Our target was an actinomycete protein containing an Activator of Hsp90 ATPase homologue 1/2-like C-terminal domain. Its site combined helices, strands and loops, with aromatic side chains lying beside acidic ones.

The target sequence: MSTDVRLEHGPEGPVLHFTRRYPHSVERVWAALTEPERMSRWFPCEVEADLRVGGLITFRFGADDVDTAEITELDPPRVLAFTWGGEHLRWTVTPDGDGCVLRLENPVADPGWTANTAAGWDRCLHALAADLDGEELPDRTGPDEALTAHYREVLGPHPLPSPPGRG

The starting nanobody, numbered sequentially along the chain: QVQLVESGGGLVQPRGSLRLSCAASGFSPRAYRLSWYRQAPGKEREMVSTIYTEDGSTNYSDSVKGRFTISRDNAKNTVYLHMNSLKPEDTAVYYCNARRLFDDPWGQGTQVTVSS

The two are predicted to dock like this:
């Protein structure tokens, strides 16, 4: 399953835009997106969260491998935004017929990591879809170098130089 | 693509000092949790020190607290481990590691040997 991913080049740097259409209700997708025990199923880590503006999300990759994010916007069942590693991520869920559209905006603090970020969210969103469909979750250990290479090719902001001899 | 290369290992006398470097290409240290791990022969890999992404705070294993310092230099894309008061028990291969989502790149490691 491909994720619809677009790279925007803005005045403050690149922004990744992810879009996924689901046959599931807004409420069902919102619960999967925001409830900590649900997030732990599609993130590559255990997640704890204090769901309120100013609350912390804790990402536990291991006993000594923990990071945190701070919630900046929470408008159930439509909007969740938080800061993580100096990036302000914004998730939205909007109705679309009997289903919904999930969107993620991820401003990229390090343009050299853009493909890795895209591959990482692609894998999370694939796991989210599997969780919503009641399917076996995919293997989420380690990086996916082939997927990262795919995104490096598709999202590259720097085209190759023109062939020699153009005046 | 993200690559991590450790350097600065070597043979050192007890109570000596050493600075390890981890040169990064393809990432900004600010966006990633950065850690040093070590592995002695026949032992499991263990965390030595971490510098966190959100606030730049640091953490150390009990065995190195007060002796080791982790830092980063964003202009050089380099993470350091400053090791003081070295002991034979610090002998290990030292690895640099970064974390973001599924990506946890590791360097090839640099050997530190503290003579007994």
């Amino acid at each position: 399953m491909s994720t619809d991913v677009r790279l925007e080049h803005g005045p403050e740097g690149p922004v990744l835009h992810f879009t996924r259409r689901y046959p599931h209700s807004v409420e069902r997708v919102w619960a999967a997106l925001t409830e900590p025990e649900r997030m732990s199923r599609w993130f590559p880590c255990e997640v704890e969260a204090d769901l309120r503006v100013g609350g912390l999300i804790t990402f536990r990759f291991g006993a000594d491998d923990v990071d945190t994010a701070e919630i900046t916007e929470l408008d159930p069942p439509r909007v969740l935004a938080f800061t993580w590693g100096g990036e302000h991520l914004r998730w939205t869920v909007t109705p679309d017929g009997d289903g919904c559209v999930l969107r993620l905006e991820n401003p990229v603090a390090d343009p050299g990591w853009t493909a890795n970020t895209a591959a990482g969210w692609d894998r999370c969103l694939h796991a989210l879809a599997a969780d919503l469909d009641g399917e076996e979750l995919p293997d989420r250990t380690g990086p996916d170098e082939a997927l990262t290479a795919h995104y490096r090719e598709v999202l590259g902001p720097h085209p190759l130089p023109s062939p020699p001899g153009r005046g | 693509q993200v690559q991590l290369v450790e350097s600065g290992g070597g043979l050192v006398q007890p109570r000596g000092s050493l600075r390890l470097s981890c040169a990064a290409s393809g990432f900004s240290p600010r966006a990633y949790r950065l850690s040093w791990y070590r592995q002695a022969p026949g032992k499991e890999r263990e965390m030595v020190s971490t510098i966190y992404t959100e606030d730049g705070s640091t953490n150390y294993s009990d065995s190195v607290k007060g002796r080791f310092t982790i830092s980063r230099d964003n202009a050089k894309n380099t993470v350091y481990l400053h090791m003081n008061s070295l002991k034979p028990e610090d002998t290990a291969v030292y690895y640099c590691n970064a974390r973001r989502l599924f990506d946890d790149p590791w360097g090839q490691g640099t050997q530190v040997t503290v003579s007994s």

Every structure and binding outcome here came from computation, not measurement. At the start, the binder's L101 and F102, in CDR3, lay against a hydrophobic patch around the target's P44, G120 and C124. Binder residues R33 and R99 paired with target D65, while several others surrounded target W113.

## Variant 1: Y32→S

With Y32→S in CDR1, the predicted association with the target deteriorated sharply. The tyrosine had rested on the target's W113, and with serine no reliable pose emerged. This arrangement of the loops may have depended on that aromatic contact.

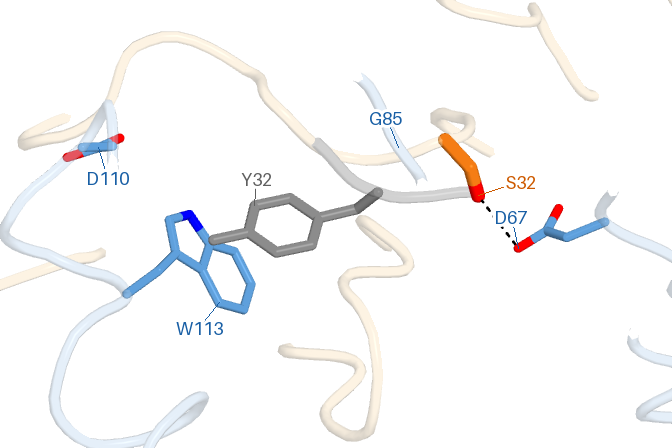
Y32→S near target D67, D110 and W113, with the old side chain gray, the new one orange and target residues blue, as in all the close-ups. These views use one predicted model apiece and draw its polar contacts as dashes; the discussion ignores those that don't recur across predictions.

## Variant 2: R100→F

In the R100→F variant, the binder's modelled hold was essentially unchanged. Phenylalanine kept arginine's contact with target W113 but gave up its salt bridge to E87. The pose shifted, and the binder's F102 reached target F43 and W84, perhaps compensating. We stayed with the starting design.

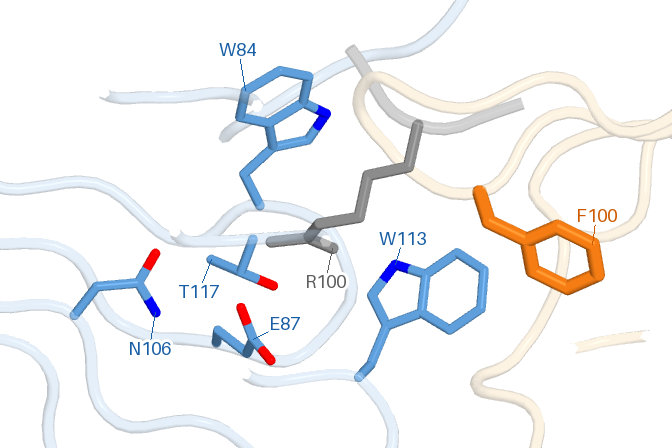
R100→F with target W84, E87 and W113.

## Variant 3: R100→G and L101→D

The R100→G and L101→D changes hurt predicted binding badly, leaving no dependable pose. Glycine removed the side chain that had engaged target E87 and W113. Aspartate put a negative charge where leucine had nestled among target F43, W84 and W121. Either could have been responsible.

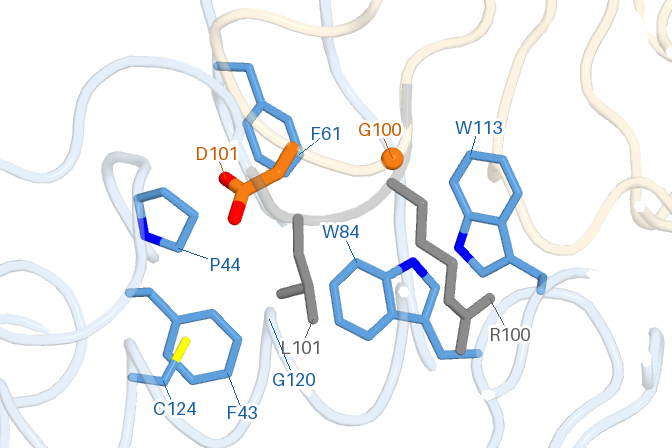
R100→G and L101→D, laid onto the earlier pose, with target F43, W84 and W113.

## Variant 4: R100→F and L101→K

Here we examined R100→F with L101→K, and predicted binding was enhanced. F100 again lay on target W113. Lysine left most of leucine's hydrophobic contacts but kept target W84, formed a salt bridge with E87 and hydrogen-bonded to N106. In the shifted pose, the binder's F102 covered target F43, W84 and W121, and its Y32 left W113.

Since R100→F alone had been neutral, lysine apparently made the difference in this setting, probably by restoring a positive partner for E87. This became the best design so far, and both edits were carried forward.

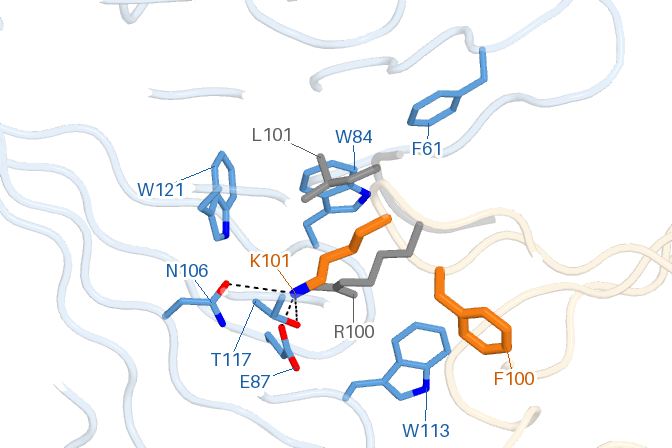
R100→F and L101→K with target W84, E87, N106 and W113.

## Variant 5: R99→N and K101→R

With R99→N and K101→R, the computed association fell far below the best design so far. Asparagine lost the salt bridge to target D65 and only grazed F61. R101 kept E87 and W84 but lost N106, and the binder's F102 slipped off target F43 and W84. The missing charge at 99 was a plausible cause, though it was not tested alone.

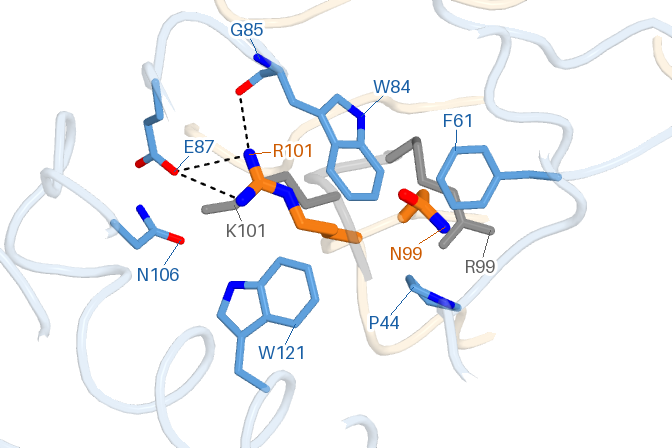
R99→N and K101→R with target F61, W84, E87 and N106.

## Variant 6: T50→L

In the T50→L variant, the predicted hold was much weaker. This CDR2 threonine had made no lasting target contact, and leucine merely brushed target D64. Yet the pose moved, drawing the binder's F102 off target F43 and W84, and its D103 off W113. The extra bulk may have disturbed how the binder sat.

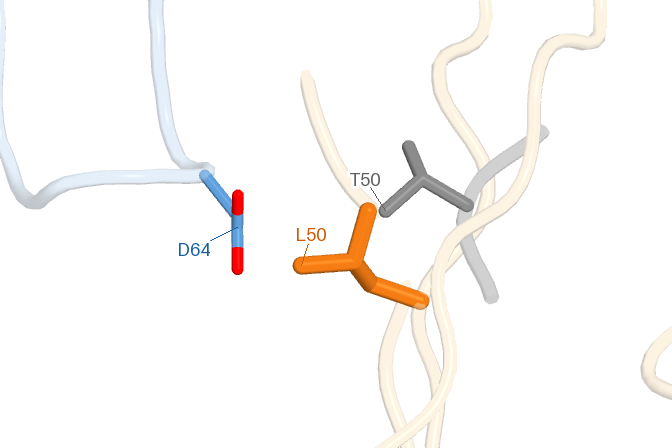
T50→L beside target D64.

## Variant 7: G26→R and A31→R

The G26→R and A31→R changes were roughly neutral for modelled binding. Neither CDR1 position had held a steady contact before. Both arginines only skimmed the target near D110, forming no salt bridge, so nearby opposite charges apparently were not enough. Neither edit was kept.

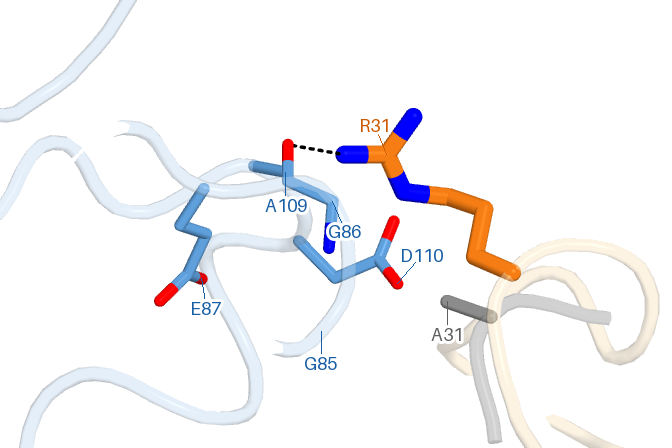
A31→R with target G85, G86, A109 and D110.

## Variant 8: Y32→M and F102→Y

Next came Y32→M with F102→Y, and predicted binding was greatly diminished, with no trustworthy pose. Y32 had no steady target contact by then, whereas F102 occupied the hydrophobic patch. Tyrosine's hydroxyl may have been hard to bury there, but methionine could also have contributed.

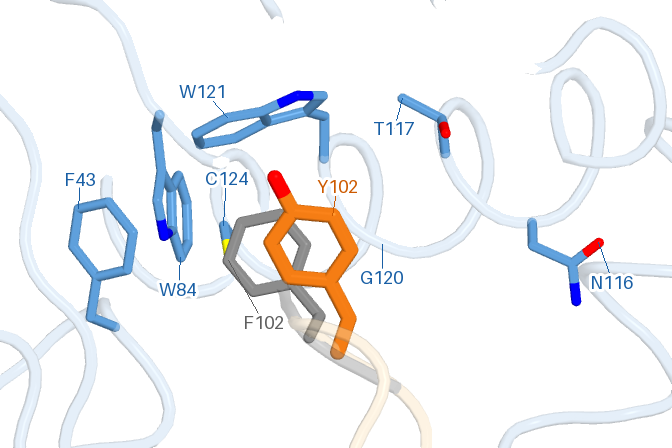
F102→Y with target F43, W84, W121 and C124.

## Variant 9: Y32→P and K101→R

With Y32→P and K101→R, the modelled association deteriorated. Proline, like tyrosine, made no stable target contact. Arginine retained lysine's partners, target W84, E87 and N106, although the binder's F102 lost target F43. Proline might have constrained CDR1, or arginine's larger head might have crowded its neighbor; the contacts could not settle it.

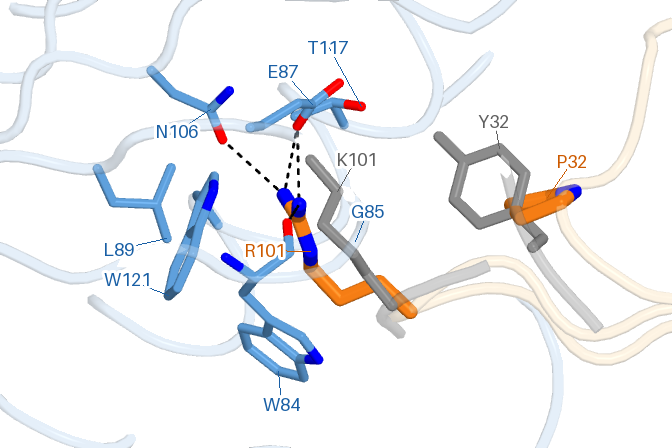
Y32→P and K101→R with target W84, E87 and N106.

## Variant 10: A31→G

In the A31→G variant, the binder's expected hold was weaker. Neither residue engaged the target steadily, and the binder even gained contacts elsewhere, so contacts did not explain the result. Glycine may have made CDR1 too flexible.

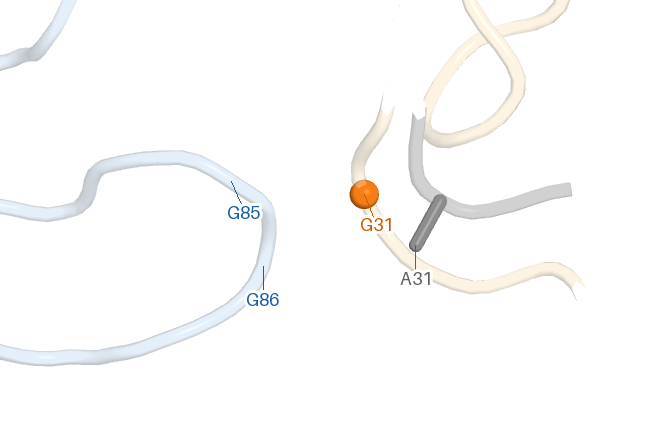
A31→G near target G85 and G86.

## Variant 11: A31→T and F102→V

The A31→T and F102→V changes left predicted binding about the same. Threonine, like alanine, stayed clear of the target. Despite a shifted pose, valine touched the same target residues as phenylalanine: F43, P44, W84, G120, W121 and C124. The patch therefore seemed to accept a smaller nonpolar side chain. The best design so far stood.

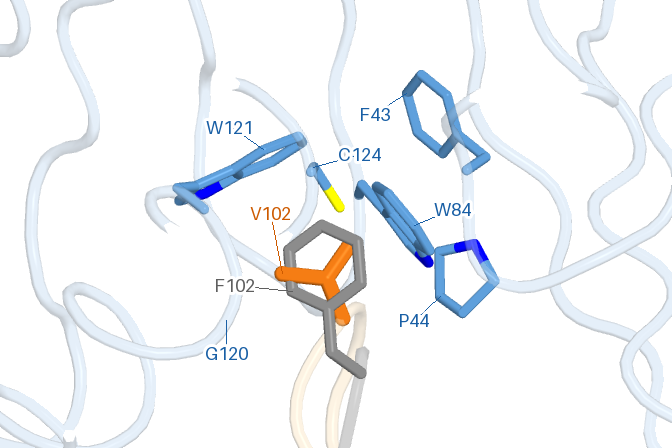
F102→V with target F43, P44, W84, W121 and C124.

## Variant 12: R99→K and D103→E

We then examined R99→K with D103→E, and computed binding was strongly diminished. Lysine kept arginine's contacts with target F61 and D65, including the salt bridge. Glutamate stayed on target W113 and added N116. The pose shifted, but the contacts offered no clear explanation. Preserving both charges had not been sufficient.

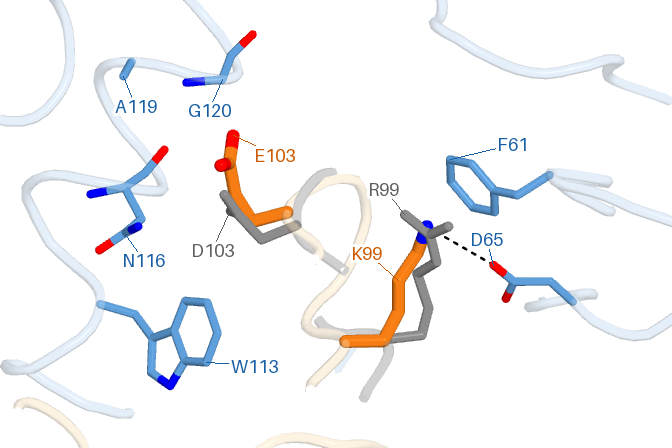
R99→K and D103→E with target F61, D65, W113 and N116.

## Variant 13: F102→N

With F102→N, the predicted association deteriorated severely. The pose shifted, and asparagine remained against target P44, G120, W121 and C124 while losing F43 and W84. Since valine had been tolerated, polarity was a likelier problem than size: burying an amide costs its hydrogen bonds to water.

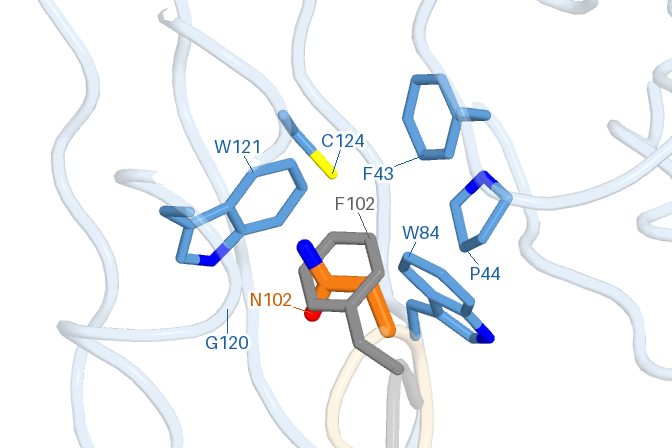
F102→N with target F43, P44, W84 and W121.

## Variant 14: Y32→T and F102→S

In the Y32→T and F102→S variant, the modelled hold was far weaker, and no convincing pose was found. Serine put another polar group where phenylalanine had covered the hydrophobic patch, echoing the asparagine result. Threonine replaced a tyrosine without steady contacts, and its share remained unknown.

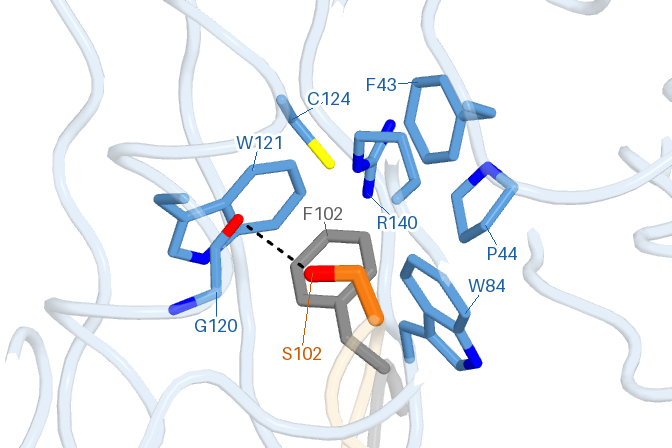
F102→S with target F43, W84, W121 and C124.

## Variant 15: Y32→S

The Y32→S change, now made alongside F100 and K101, helped predicted binding greatly. Serine touched target D67, where tyrosine had lacked a steady partner. As the pose shifted, the binder's F27 moved from target W113 to G112, its P29 settled on W113, and its Y52 hydrogen-bonded to the backbone of target D64.

This same edit had been very damaging when Y32 rested on W113. Once the CDR3 edits had ended that contact, a small residue may have let CDR1 settle more favorably. The edit was kept.

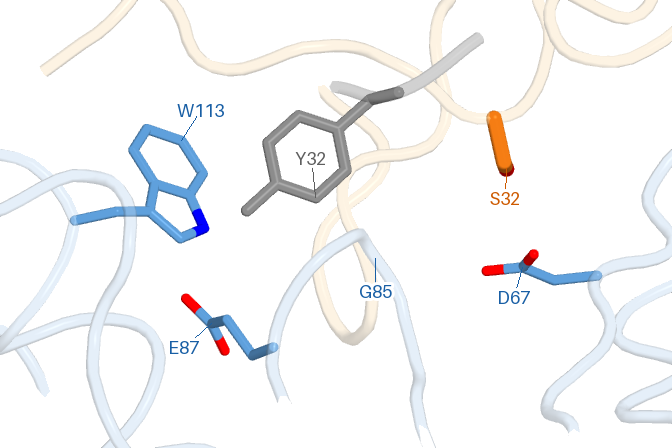
Y32→S with target D67, G85, E87 and W113.

## What the predictions favored

The overall best design carried Y32→S, R100→F and L101→K. It was predicted to bind far better than the start, with a confidently modelled interface.

Its sequence: QVQLVESGGGLVQPRGSLRLSCAASGFSPRASRLSWYRQAPGKEREMVSTIYTEDGSTNYSDSVKGRFTISRDNAKNTVYLHMNSLKPEDTAVYYCNARFKFDDPWGQGTQVTVSS

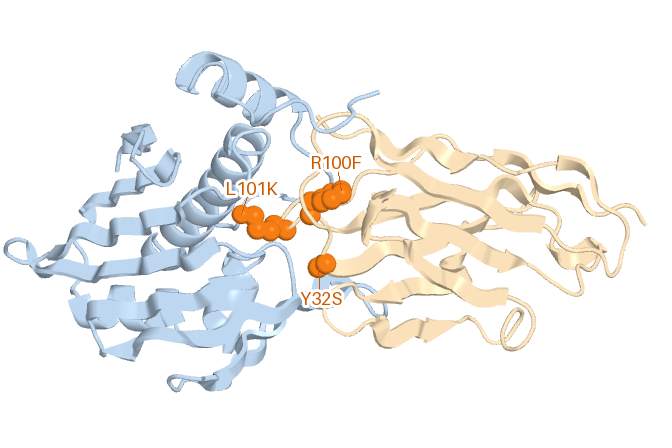
The final complex, with the target pale blue, the binder pale orange and side chains that differ from the start shown as orange spheres.

The predictions favored a nonpolar side chain at binder position 102, against target F43, P44, W84, W121 and C124. They favored lysine at 101, lying along target W84 and pairing with E87; its hydrogen bond ended up on T117. Binder residues R33 and R99 answered target D65, while V2, P29, F100 and D103 gathered around target W113. Serine was favored at 32, but only with the edited CDR3.

The clearest things to avoid were asparagine at 102, leucine at 50 and glycine at 31. Other polar residues at 102, aspartate or arginine at 101, and replacements for R99 also fared poorly, though always alongside another edit. Overall, the models favored hydrophobic cover for the target's aromatic patch, with positive charges placed to reach the acids beside it.